Mutating a minibinder against glutathione-dependent formaldehyde-activating enzyme

Our target is the glutathione-dependent formaldehyde-activating enzyme from Pseudomonadota, or possibly one domain of it: MSHSGNCLCGGVRYVLRGELGPITLCHCSQCRKAQGGAAAAVSPVCTAEFEITQGRDLLRAWESSPGKERVFCGRCGSPLYSRRVAETDFPRLRIGSLDAPVGPRPMSSSAARPTGT

We start from this 89-residue minibinder: DDFEAIRHMLRRMKETLRKFERGEAPAEYVALFIYHITKRFERLGIYPELFRRMLRRAIEAAGRDPRELIRLAKEFIRAVERALREYGN

Modelled complex:
Amino acid sequence: MSHSGNCLCGGVRYVLRGELGPITLCHCSQCRKAQGGAAAAVSPVCTAEFEITQGRDLLRAWESSPGKERVFCGRCGSPLYSRRVAETDFPRLRIGSLDAPVGPRPMSSSAARPTGT
Amino acid sequence: DDFEAIRHMLRRMKETLRKFERGEAPAEYVALFIYHITKRFERLGIYPELFRRMLRRAIEAAGRDPRELIRLAKEFIRAVERALREYGN
Repeated sequence: MSHSGNCLCGGVRYVLRGELGPITLCHCSQCRKAQGGAAAAVSPVCTAEFEITQGRDLLRAWESSPGKERVFCGRCGSPLYSRRVAETDFPRLRIGSLDAPVGPRPMSSSAARPTGT
Repeated sequence: DDFEAIRHMLRRMKETLRKFERGEAPAEYVALFIYHITKRFERLGIYPELFRRMLRRAIEAAGRDPRELIRLAKEFIRAVERALREYGN
């Protein structure tokens, strides 16, 4: 029950000592522009289980809307997670940054929406 | 360890529930704590069916009935506290 990930350049590394929350696909325009794709695949993870283990000084945050920050590697641009400034317990991890791919067991995000989205 | 993570999440859940009762947090955050704590108990093999059932009820209530979600969250907290006393010491 441990996951690890990094940005594209390898400068930022993290561990998640817990389970991924339910994975959803967000198709909103901000996610499309921030990810450069048709959607962002995100998982709510518990802050208490999530640790940046390397490269914290490379992290940059951008407030994409009031009270919401998108955190990325300032060296390579890789998106890593987003969070609400006023509620920090469940950052939304960009699962594309995981070292191991989360399987392609795609499910329609609307048909299988768990509570964490 | 798993029990320390559960204790930490439980403390955060209690604070979030108080905010939810005041209309200051979304139902989703309460449900997320229930989800992540339940996953820990599933990994530990401690009452996994009980906690899964409570999670399903909480998910259903989170979309429809805030008073029921509050009741379920309090029931969940008590069940977690009992499990921690039994296994976490």

Every structure and every effect on binding that follows is computed by a model, and none is measured.

Round 1. We begin with L32→Y, and predicted binding falls far below that of the template, our best design so far and for now the starting sequence. L32 sits on the binder's second helix and rests against P44 and F90 of the target, a nonpolar patch well suited to leucine. With tyrosine, the model finds no reliable way to place the binder. The larger, stiffer ring may simply not fit.

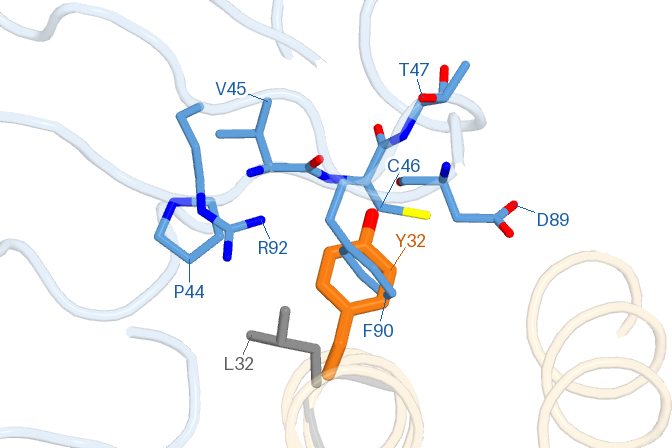
L32→Y overlaid on the template's pose near target P44, F90 and R92, with the old side chain in gray, the new one in orange and target residues in blue. Only one of the repeated predictions is pictured each time, with dashes for its possible hydrogen bonds; the description keeps to bonds found in a majority of the models.

Round 2. Following L32→K, the target is expected to be bound far worse than by the template. Again we have no trustworthy pose to inspect. Lysine is flexible, but it brings a charge to where leucine meets the target's P44 and F90, and shielding a charge from water is costly. Together, the two mutations suggest that this spot needs a compact hydrophobic side chain.

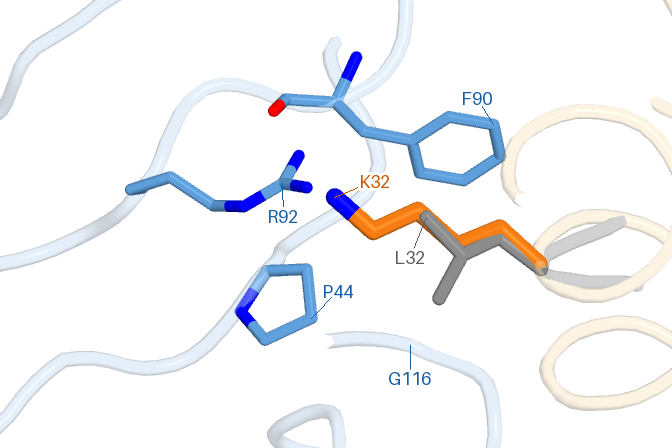
L32→K overlaid on the template's pose, with target P44, F90 and R92.

Round 3. Carrying Y35→S, the binder forms a weaker predicted interaction than the template does. Y35, a turn further along the second helix, lies against the target's G21 and P22 and hydrogen-bonds to the backbone of L20. Serine keeps a hydroxyl but holds no lasting contact, presumably because it is too short. The binder's K39 picks up a hydrogen bond to that same backbone, while its H36 loses one to target P44, so the changes extend beyond the mutated residue.

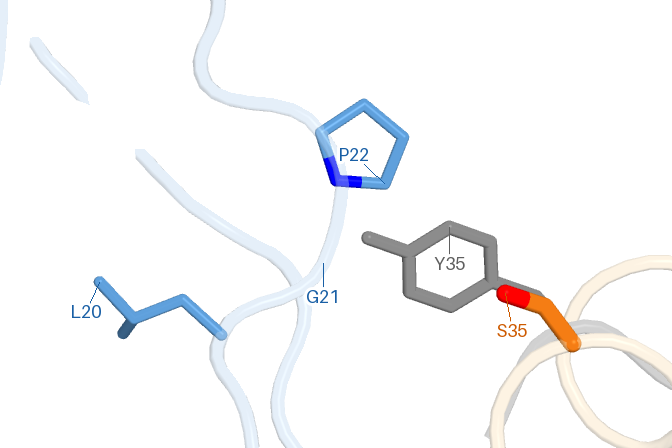
Y35→S beside target L20, G21 and P22.

Round 4. Now we assess Y35→G, and this variant is predicted to bind less strongly than the template. Its placement is uncertain, so we cannot read off new contacts. Glycine has no side chain to cover the target's G21 and P22, and it tends to loosen a helix. As with serine, the likely problem is losing the broad ring that lies along this target loop.

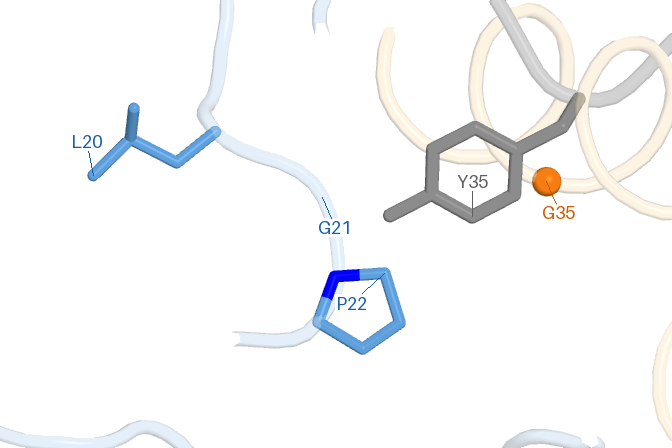
Y35→G with the target loop residues L20, G21 and P22.

Round 5. With H36→N, predicted binding goes down. In the template, this second-helix histidine hydrogen-bonds to the backbone of target P44 and leans on F90. Asparagine can also form hydrogen bonds, but here it only grazes the target's E19, C46, E49 and F90. I infer that a small polar amide fills this space less well than a ring does.

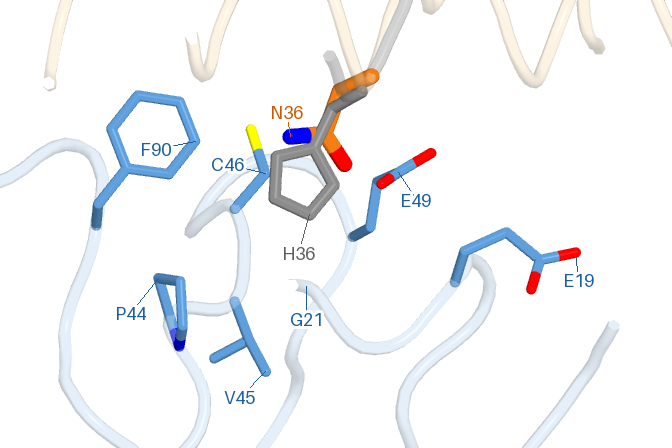
H36→N among target E19, P44, C46, E49 and F90.

Round 6. After R12→W, we expect the target to be bound far worse than by the template. R12, on the binder's first helix, forms a salt bridge with the target's D89. Tryptophan offers bulk but no positive charge, and the variant has no dependable pose. The missing charge pair is a plausible cause, although an awkward fit of the large ring could also contribute.

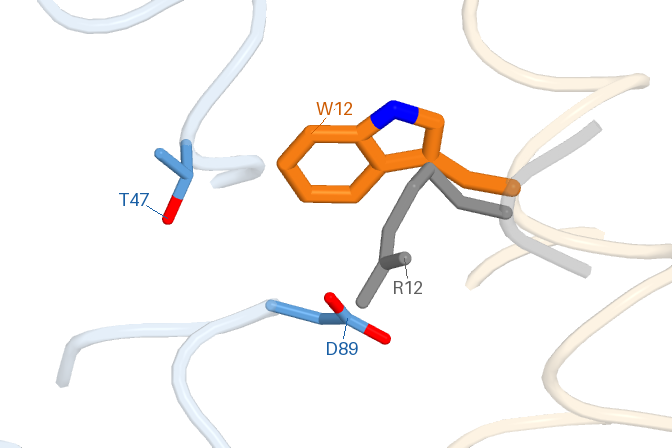
R12→W near target T47 and D89.

Round 7. Carrying M9→K, the binder makes a stronger predicted interaction than the template does. M9, also on the first helix, rests against the target's C46. Lysine preserves that contact and adds a salt bridge to the target's E49, while the binder's H36 now meets C46 as well. Lysine probably suits the site because its hydrocarbon stem can stand in for methionine while its tip pairs with the acid. We carry K9 forward in the new template.

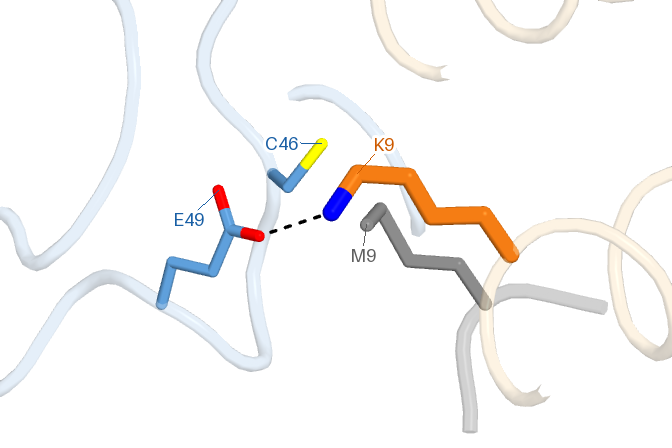
M9→K beside target C46 and E49.

Round 8. When we assess F33→M, the variant is predicted to bind far less strongly than the template. F33, on the second helix, presses against the target's D89 and F90. Methionine is hydrophobic too, yet the model cannot settle on a convincing pose for it. Hydrophobicity alone therefore seems insufficient, and the flat, rigid ring may be what fits against this target loop.

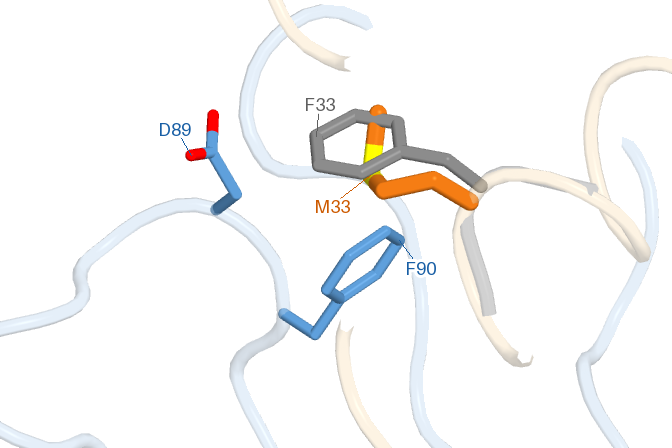
F33→M overlaid on the template's pose, with target D89 and F90.

Round 9. For R40→Y, computed binding goes down. R40 reaches from the second helix to form a salt bridge with target E49 and a hydrogen bond with the backbone of target R17. Tyrosine manages a hydrogen bond to E49, but both the charge pairing and the backbone link are gone. A neutral hydroxyl appears to be a poor substitute for arginine beside this acid.

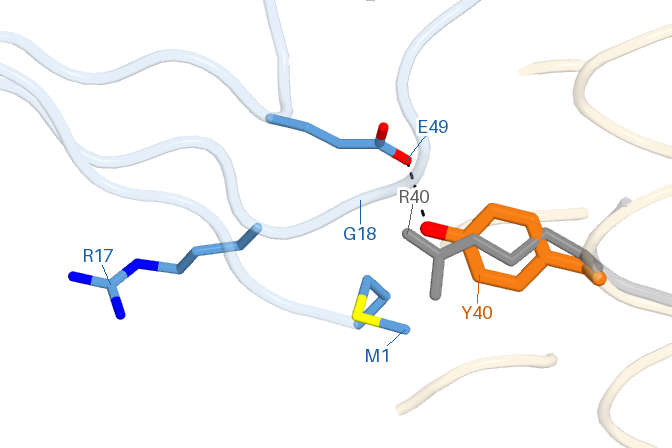
R40→Y with target M1, R17, G18 and E49.

Round 10. Following Y29→P, the target should be bound worse than by the template, according to the model. Y29 lies early in the second helix, against the target's E87. Proline makes no persistent contact, and the binder adopts a different pose. Proline restricts the backbone and lacks the amide hydrogen used in helical bonding, so we cannot tell from this round whether the cause is losing tyrosine or introducing proline.

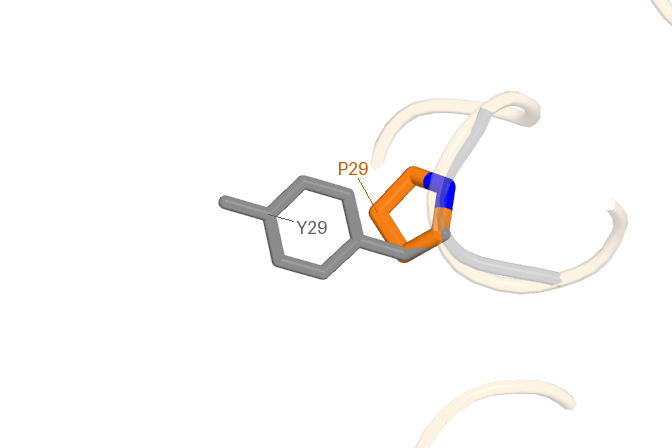
Y29→P with the template laid onto the variant's pose and no target residue near enough to draw.

Round 11. Bearing H8→L, the binder has a weaker predicted interaction than the template. In the current template, H8 on the first helix only brushes the target's A48, and leucine does the same. The contacts do not explain this loss.

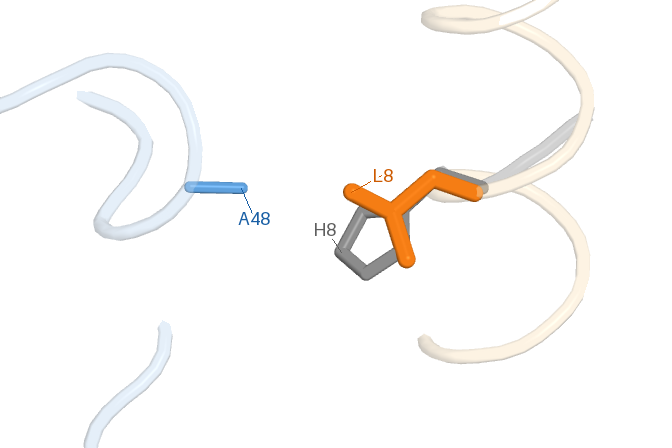
H8→L next to target A48.

Round 12. Next we assess H36→F, and the variant is predicted to bind far more strongly than the template. Histidine touches the target's C46 and F90 and hydrogen-bonds to the backbone of P44. Phenylalanine gives up that bond, keeps C46 and F90, and extends to E19, L20 and G21. The larger nonpolar ring seems to fill the space between these target loops, which would also explain why the small asparagine falls short. F36 joins K9 in the template.

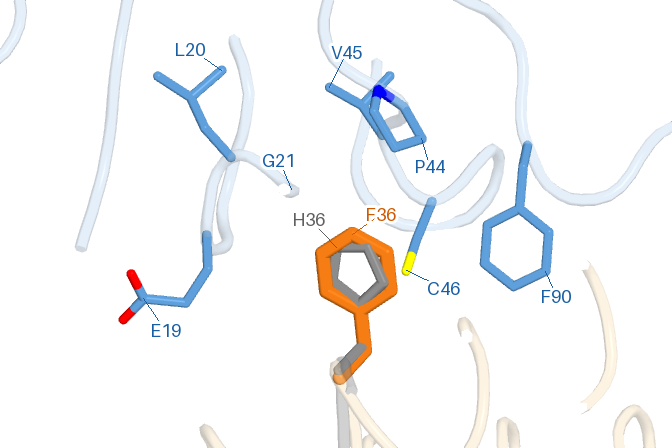
H36→F among target E19, L20, G21, P44, C46 and F90.

Round 13. With R43→E, predicted binding drops. R43, toward the end of the second helix, has only glancing contact with the target's M1 and E19. Glutamate puts a negative charge close to E19, and the binder's F36 loses its own contact with that residue. Repulsion is the likely explanation, so even a position at the rim can be sensitive to charge.

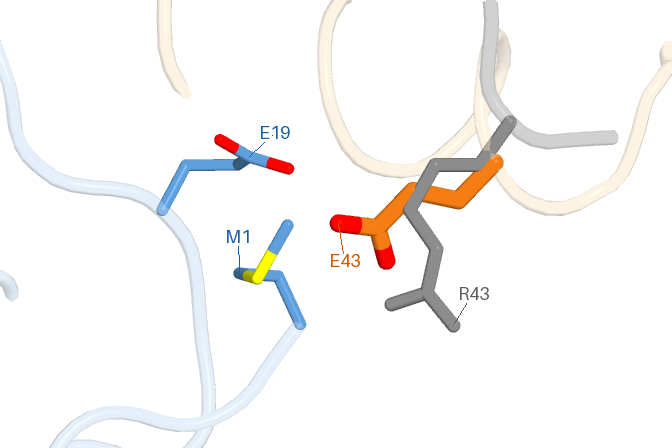
R43→E near target M1 and E19.

Round 14. Following Y29→A, we expect the target to be bound better than by the template. At this stage, tyrosine lies against the target's E87 and F90 and hydrogen-bonds to the backbone of E87. Alanine keeps only a contact with E87, so the contacts alone do not account for the gain. Perhaps a small residue that favors helices lets the binder seat more comfortably. That would also point to proline's backbone constraints as the trouble in round 10. We keep A29, along with K9 and F36.

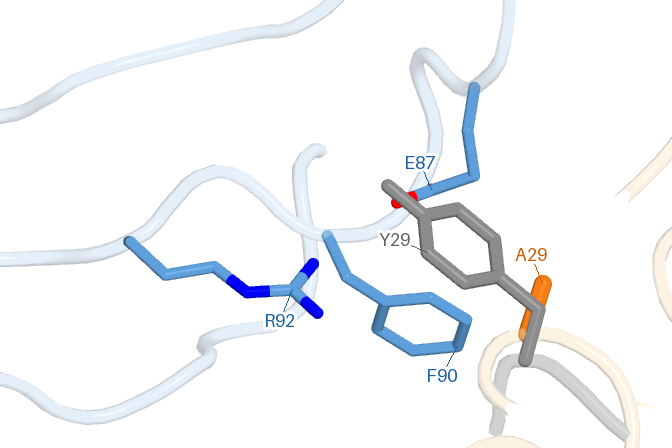
Y29→A with target E87, F90 and R92.

Round 15. Carrying F36→I, the binder forms a far weaker predicted interaction than the template does. Phenylalanine spans the target's E19, L20, G21, C46 and F90, whereas isoleucine retains only F90, and the pose changes. Isoleucine is nonpolar but shorter, and it branches close to the backbone. Taken with histidine and asparagine, this suggests that the site rewards a broad, flat hydrophobic ring.

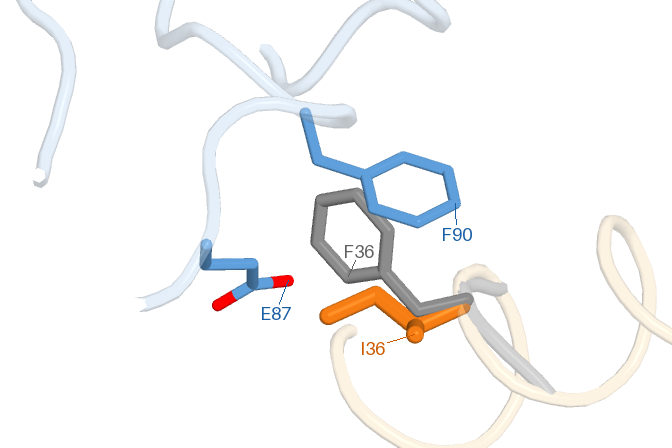
F36→I with the template laid onto the variant's pose, showing target E87 and F90.

Round 16. We assess K39→L, and the variant is predicted to bind about as strongly as the template. K39, on the second helix, now just skims the target's E19, and leucine makes fuller contact with it. Meanwhile, the binder's F36 loses touch with E19, and its R40 loses the hydrogen bond to the backbone of target R17. The gains and losses may cancel, and the template keeps K39.

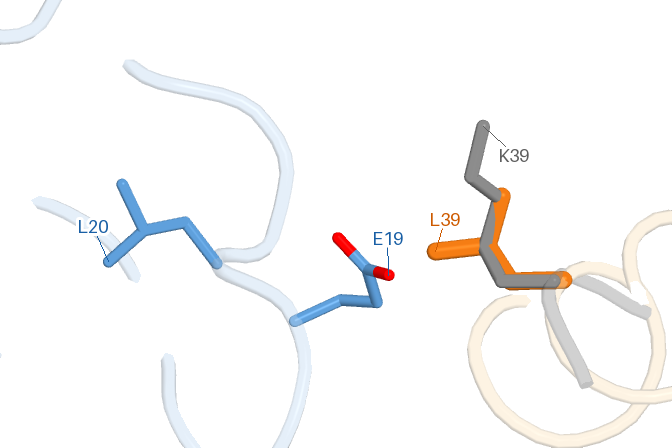
K39→L beside target E19 and L20.

Round 17. With K9→R, predicted binding stays about level. Lysine pairs with the target's E49, and arginine pairs with both E49 and E19. The binder's R40 also gains a salt bridge to E19 but loses its hydrogen bond to the backbone of target R17. Positive charge seems to be what counts at position 9, with the additional pairings bringing no clear net benefit. K9 stays.

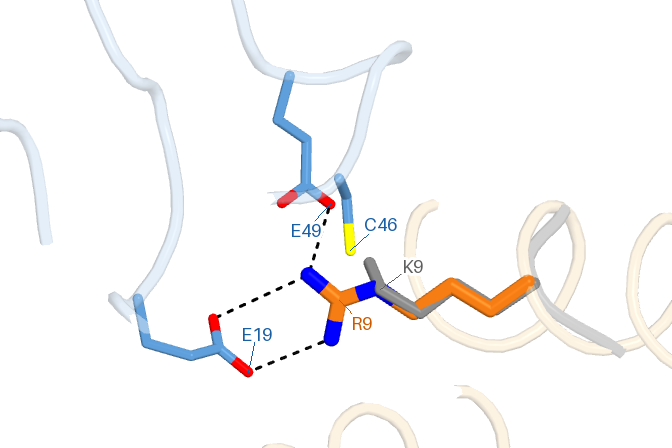
K9→R with target E19, C46 and E49.

Our best design overall is therefore the template from round 14, which carries M9→K, Y29→A and H36→F. It is predicted to bind far better than the starting design, and the model is confident in its interface.

Here is its sequence: DDFEAIRHKLRRMKETLRKFERGEAPAEAVALFIYFITKRFERLGIYPELFRRMLRRAIEAAGRDPRELIRLAKEFIRAVERALREYGN

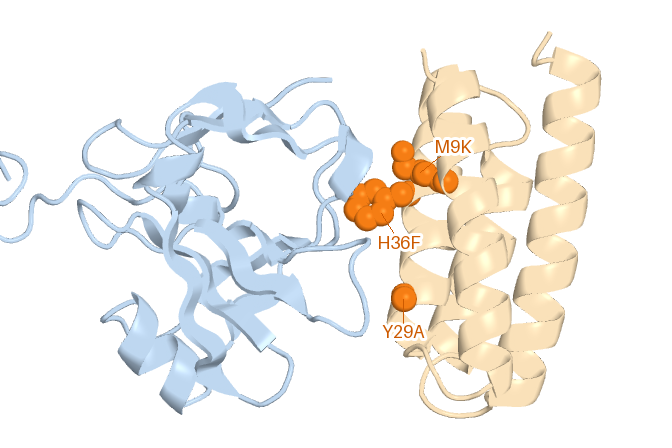
The whole final complex, with the target in pale blue, the binder in pale orange and the side chains that differ from the start as orange spheres.

So what does this target want from a binder? The predictions favor a hydrophobic center on the binder's second helix, gathered around the target's F90. That means a compact leucine at 32 against target P44 and F90, a phenylalanine at 33 against D89 and F90, and another at 36, reaching from C46 and F90 across to E19, L20 and G21. Beside them, tyrosine at 35 covers the target's G21 and P22. At 29, next to target E87, a small alanine is preferred.

Around that center, the predictions favor positive side chains facing the target's acids: lysine or arginine at binder position 9 and arginine at 40 for E49, and arginine at 12 for D89. The binder's E28 also pairs with target R92, although we have not tested its contribution. Position 39 accepts lysine or leucine, while histidine is favored over leucine at 8 for reasons we cannot see.

The same predictions argue against tyrosine or lysine at binder position 32, proline at 29, an acid at 43 near the target's E19, and uncharged aromatics in place of R12 or R40. Above all, they favor keeping the aromatic rings at 33, 35 and 36, where every smaller or more flexible replacement we try lowers predicted binding.